# A minibinder against a peptidase S24/S26 domain protein

The surface this binder covered was a largely hydrophobic helix at the target's C-terminus, with aromatic and aliphatic side chains exposed and loops alongside. The target was a peptidase S24/S26A/S26B/S26C domain-containing protein from a Halobacteriovoraceae bacterium. All structures and changes in binding were predictions, not measurements.

Target: MKITKEEFNKIKSNFKKPRQVKILTGSMDPFIKAGDRVTIRPFNSEDLKEFDTIVFWQDDKLICHFLYKKEVRSDSLVYHTKGLNSKELDSPVNEEQILGVVTAPTLPSWKKFLMRFIF

Starting binder: GEEEEEESESESVARLLASLANGNDDELIIFLGRISESTLAKFVSDVIEDFGKSNEMDPDDRAELKEFLKKILKRKDLSDKKRELLIRLLDALQ

Predicted structure:
């Protein structure tokens, strides 16, 4: 399931409406199990909050992980992400790498708030 | 065979909170019973400290958390210390 940067850019530029995708890994289990279908929407960076779940391109693949933190760097945003079952943060994510935001399933806001104190 | 490695306590608390909102709260209750008193104490302390600064939790979310804590506190198999910690968190939400 290798996706080049050019292929990703084309996918992203054509992604205008919410759609369902199938998740193939268990990095977000039990929140999102391997084989689950999730709904993603195109994103606006102003809409992203800590512990939203995002889909992004990295290392020639699409990854579905939590947004852990947003960092202002010079005059752009850098996004730090983490799988639920990962011990380390992912490599930093630029806005251009983000495909969309998972809108179903979602954690209730009180759980997202409390997640801040676990990581 | 090799020794089985236990899940870290941070991983246990993460799984506790990552359960679906309308899902099986019994799993959350079981995981809460398995984490150590010291891990729970740190978690509760950090949350309460944040509330003391400027709480921006949505009132509906606050109410849902209160109801969850009340459900957990009805259990008789909590250690006295864990019960005290959860009561302290519940009181901070008032």

The binder had 94 residues, so any number above 100 belongs to the target, as do the lower numbers marked that way. Initially, binder helix 1 lay against L114, M115 and I118, helix 3 against F113, L114, F117 and I118, and helix 4 around W110. Each mutant was compared with its parent, the best design up to that point.

## 1. L17R, D46R, F51M

With L17R in helix 1 and D46R and F51M in helix 3, the mutant ranked higher and became the parent. The pose shifted: L17 had touched L114, M115 and I118, whereas R17 reached target L84, I118 and F119. R46 lay along F117, which the aspartate had only grazed, while M51 largely gave up contact with F113. Arginine's long aliphatic stem may suit the edges of this hydrophobic patch, although no edit was tested alone.

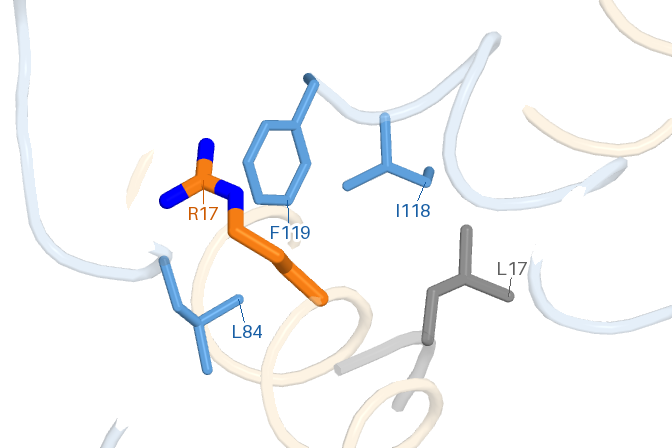
L17R near target L84, I118 and F119, with the old binder laid onto the new pose, the old side chain gray, the new one orange and target residues blue. The close-ups each come from a single predicted structure, whose polar contacts are dashed; the text follows the consensus of the predictions, so the two can differ.

## 2. D50Y, M57I

D50Y in helix 3 and M57I in the following loop were predicted to stabilize the complex, and both were kept. D50 had touched only F117. Tyrosine extended to F113 and R116 and hydrogen-bonded to the latter, while I57 preserved the methionine's contact with F113. A ring with a polar tip plausibly suited these neighbours better than a carboxylate did.

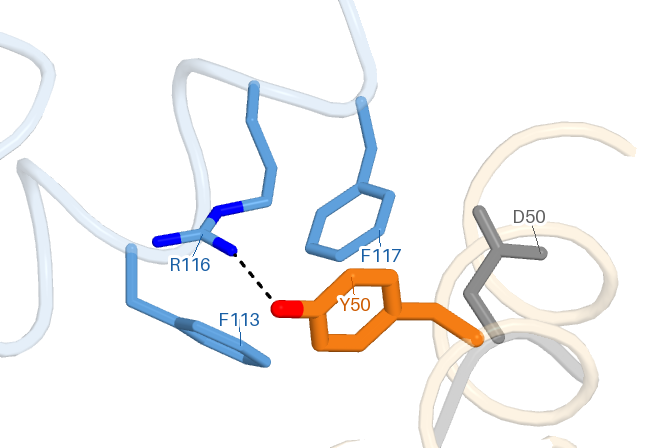
D50Y with target F113, R116 and F117.

## 3. A18L, L65K, F68S

Combining A18L in helix 1 with L65K and F68S in helix 4 gave a mutant expected to be a much weaker binder. It could not be docked with confidence. In the parent, A18 touched target P30, L65 and F68 covered W110, and L65 also reached L114. Charged and small polar replacements probably stripped hydrophobic cover from the tryptophan, though A18L may have contributed.

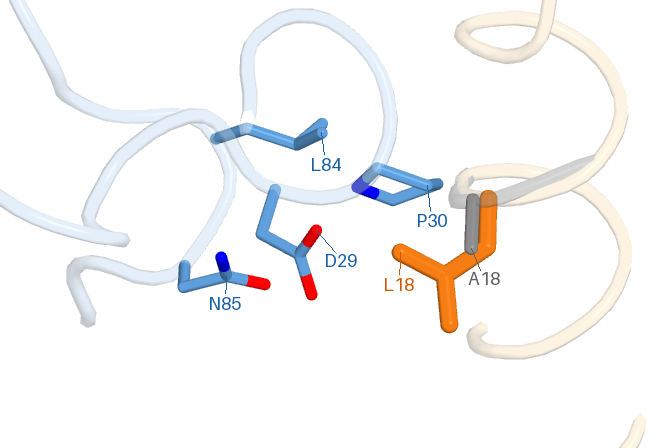
A18L beside target D29, P30, L84 and N85.

## 4. A21G, D61I

A21G in helix 1, paired with D61I in helix 4, ranked lower. Alanine's methyl had rested against target L84, whereas glycine only skimmed that pocket and may have loosened the helix. I61 added contact with F113 but lost the aspartate's hydrogen bonds to S109 and the W110 backbone. Either edit could have been responsible.

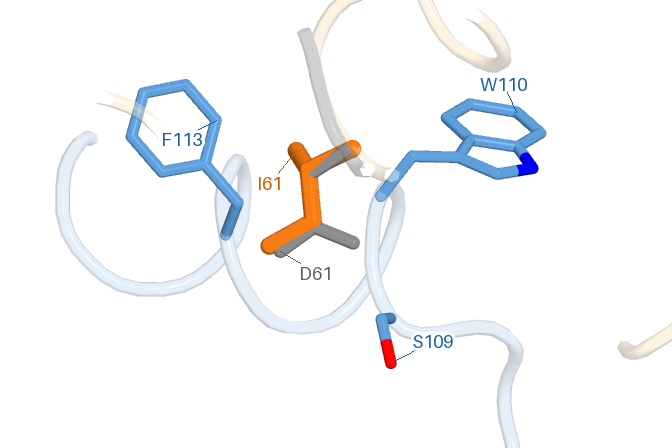
D61I with target S109, W110 and F113.

## 5. F43M, R46I

The helix 3 edits F43M and R46I were predicted to destabilize the complex severely. F43 had spanned L114, F117 and I118, but methionine merely brushed I118. Isoleucine still touched F117, yet could not reproduce arginine's hydrogen bond to its backbone. The mutant thus gave up both central packing and a polar anchor.

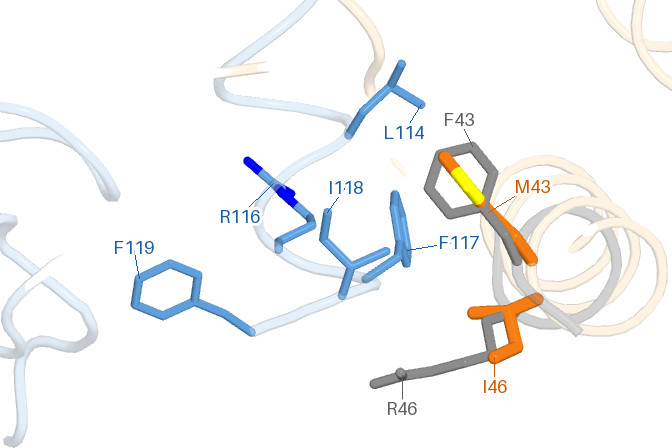
F43M and R46I with target L114 and R116 through F119.

## 6. L16M, R46W

The mutant carrying L16M in helix 1 and R46W was expected to be a weaker binder. M16 touched I118 just as leucine had. Tryptophan, despite its size, hardly reached F117 and lost the backbone hydrogen bond. As with R46I, this suggested that a hydrophobic side chain was a poor substitute for a flexible hydrogen-bond donor here.

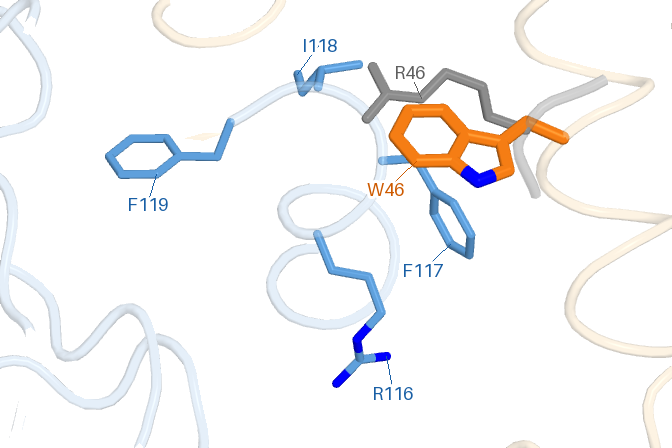
R46W near target R116, F117, I118 and F119.

## 7. A21S, F43D

A21S with F43D ranked far lower. Serine retained the contact with target L84, but D43 had no lasting contact with the target, and R17 lost a hydrogen bond to the I118 backbone. The likelier cause was replacing the ring that bridged L114, F117 and I118 with a charge that is costly to bury.

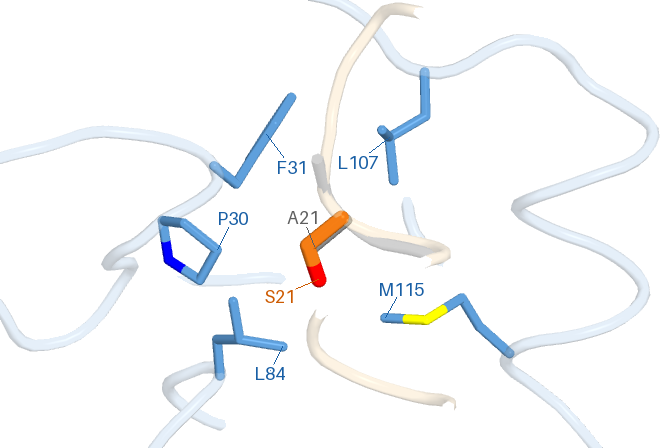
A21S among target P30, F31, L84, L107 and M115.

## 8. D25N, I87E

D25N in helix 2 and I87E in helix 5 were together predicted to stabilize the complex, giving a new parent. The salt bridge from D25 to K111 became a neutral hydrogen bond, and position 87 stayed off the interface. These contacts did not explain the gain, but the salt bridge was evidently dispensable.

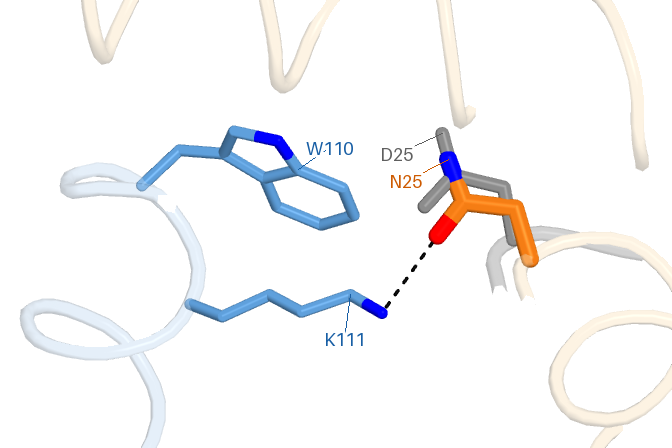
D25N with target W110 and K111.

## 9. N22M, D61A

With N22M in the loop after helix 1 and D61A, the ranking was essentially unchanged, so the parent stayed. M22 sat more firmly against target P30 and made a backbone hydrogen bond to K111. A61 still touched S109 and W110 without the aspartate's hydrogen bonds. Gains and losses may have cancelled, or both may have been small.

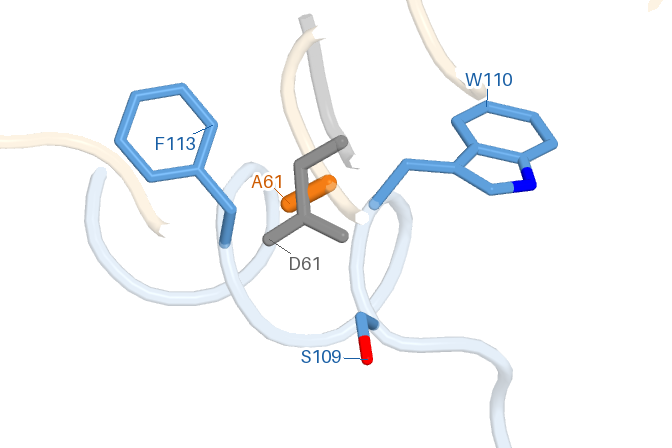
D61A with target S109, W110 and F113.

## 10. V47F, Y50E, F68Q

V47F and Y50E in helix 3, together with F68Q, were expected to make a far weaker binder. F47 added contact with L114 while F43 lost it, hinting at crowding. E50 kept only F117, surrendering F113 and the hydrogen bond to R116, despite that arginine's opposite charge. Q68 still met W110, but with a polar amide. Losing the aromatic rings at 50 and 68 probably outweighed the added packing.

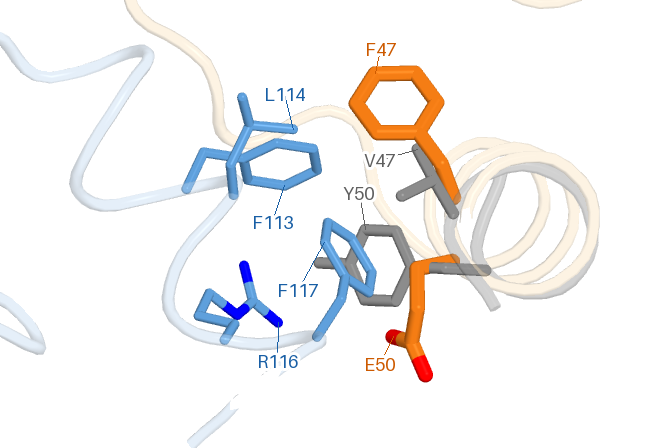
V47F and Y50E with target F113, L114, R116 and F117.

## 11. E3S, D61A

E3S near the binder's N-terminus, combined with D61A, ranked level with the parent and was not kept. Position 3 made no persistent target contact in either form. A61 again preserved packing against S109 and W110 while dropping the hydrogen bonds. A second neutral result suggested that those bonds contributed little overall, so their loss alone was unlikely to explain mutant 4.

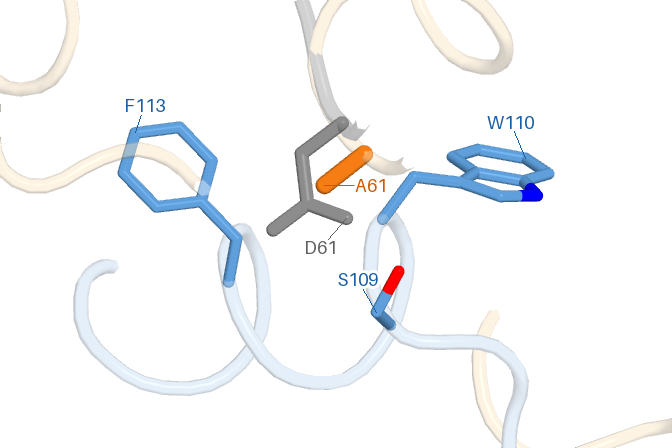
D61A beside target S109, W110 and F113.

## 12. L16F, A18V, L20V

The helix 1 edits L16F, A18V and L20V gave a mutant expected to be a stronger binder, and it became the parent. F16 kept the contact with I118, and V18 that with target P30. The shorter V20 retained K111, M115 and I118 but released L114, while R17 left target L84. Redistributing bulk may have seated the helix better, though the contacts offered no clear explanation.

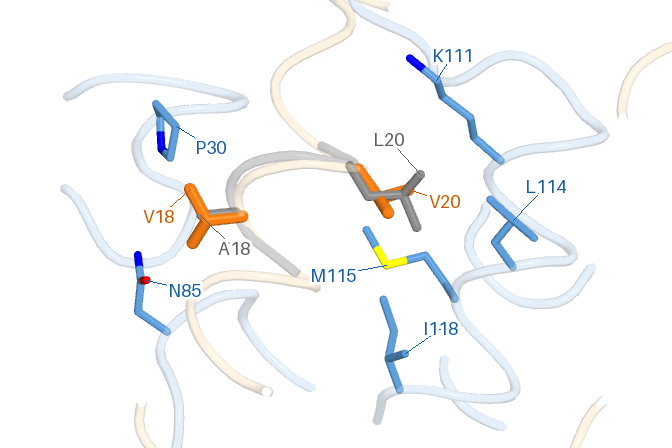
L20V and A18V with target P30, N85, K111, L114, M115 and I118.

## 13. V18K, G23P

V18K, with G23P in the loop after helix 1, ranked higher, and both edits were carried forward. Lysine maintained the contact with target P30. Proline only grazed that residue and lost glycine's backbone hydrogen bond to K111, but the backbones of V20 and N22 took up that role. Binder L28 also replaced N25 against W110. Proline may have stiffened the loop in a shape that presented its carbonyls to K111.

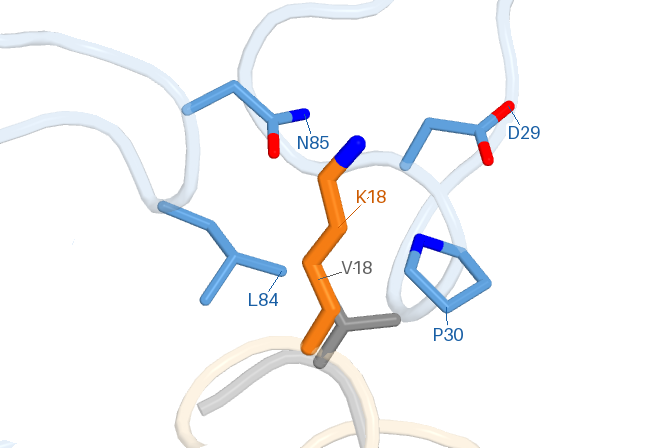
V18K beside target D29, P30, L84 and N85.

## 14. V47M, A63V

V47M in helix 3 and A63V in helix 4 were predicted to leave the complex about as stable, and neither was adopted. Methionine kept valine's contacts with F113 and F117 and added L114, while position 63 remained off the interface. As with V47F, reaching L114 from here brought no evident benefit, perhaps because F43 and L65 already covered it.

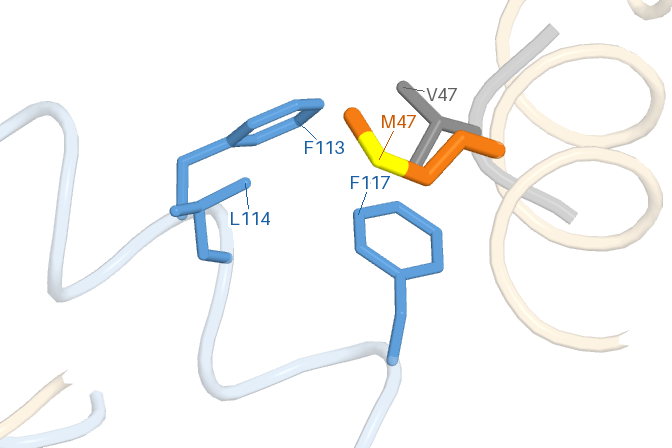
V47M with target F113, L114 and F117.

## 15. K18L, A21G

K18L plus A21G ranked far lower. No reliable pose emerged, leaving no new contacts to set against those of K18 with target P30 and A21 with target L84. Each substitution had already appeared in an unfavorable mutant, though never alone. Leucine may fit poorly against this target loop, and glycine may again have cost packing and helix stability.

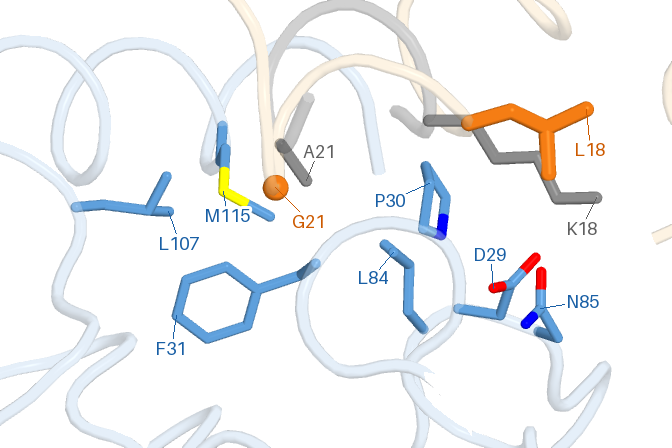
K18L and A21G with target D29, P30, F31, L84, N85, L107 and M115.

## 16. F16I, K18V, F68W

Together, F16I, K18V and F68W were predicted to destabilize the complex greatly. The binder adopted a different pose, in which I16 had left I118 and V18 had left target P30. W68 kept W110 and added L114. Valine at 18 had been accommodated in mutant 12, so suspicion fell more on the β-branched isoleucine or on the larger indole displacing the binder.

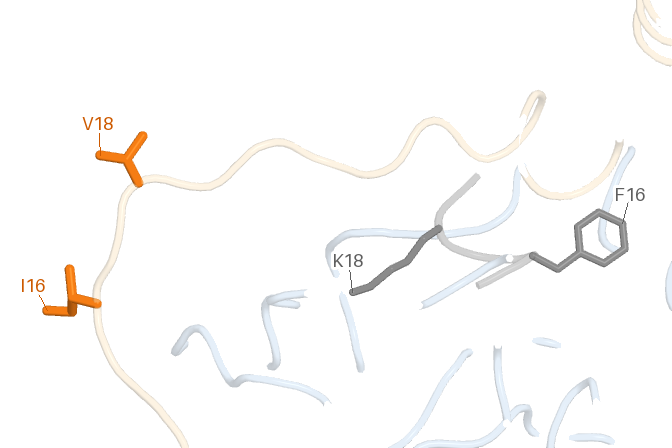
K18V and F16I, with the old binder laid onto the new pose and no target residue close enough to draw.

## The best design

Mutant 13 was the best overall and ranked far higher than the start, with a confidently predicted interface. It carried L16F, L17R, A18K, L20V, G23P, D25N, D46R, D50Y, F51M, M57I and I87E.

Final binder: GEEEEEESESESVARFRKSVANPNNDELIIFLGRISESTLAKFVSRVIEYMGKSNEIDPDDRAELKEFLKKILKRKDLSDKKRELLERLLDALQ

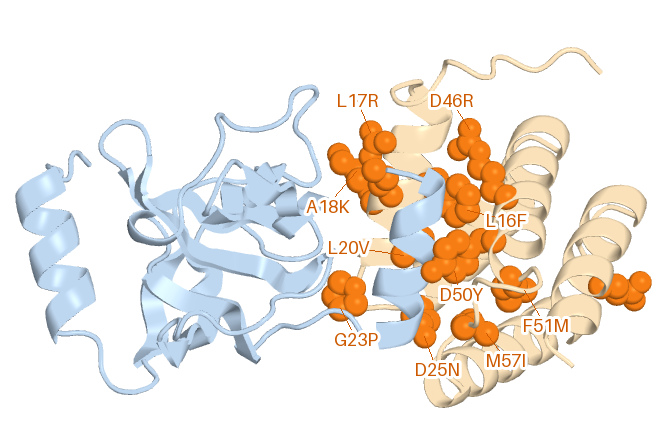
The final complex, with the target pale blue, the binder pale orange and side chains that differ from the start as orange spheres.

## What this target wants

The predictions favored hydrophobic cover for the target's terminal helix: F43 across L114, F117 and I118, Y50 reaching F113, F117 and R116, and L65 and F68 against W110. On the other flank, F16 and V20 covered I118, with small A21 against target L84. Valine sufficed at binder position 47.

At the rim, they favored long side chains with polar ends. R17 and R46 combined packing with hydrogen bonds to the I118 and F117 backbones, although R17 lay near the like charge of target K82. K18 rested against target P30, and K111 was met by backbone carbonyls and a neutral amide. Binder position 61 accepted aspartate or alanine.

Since edits always came in groups, the warnings are inferences. The predictions argued against losing the rings at binder positions 43 and 50, putting polar residues at 65 or 68, enlarging 68, replacing R46 with a hydrophobic residue, and using leucine at 18 or glycine at 21.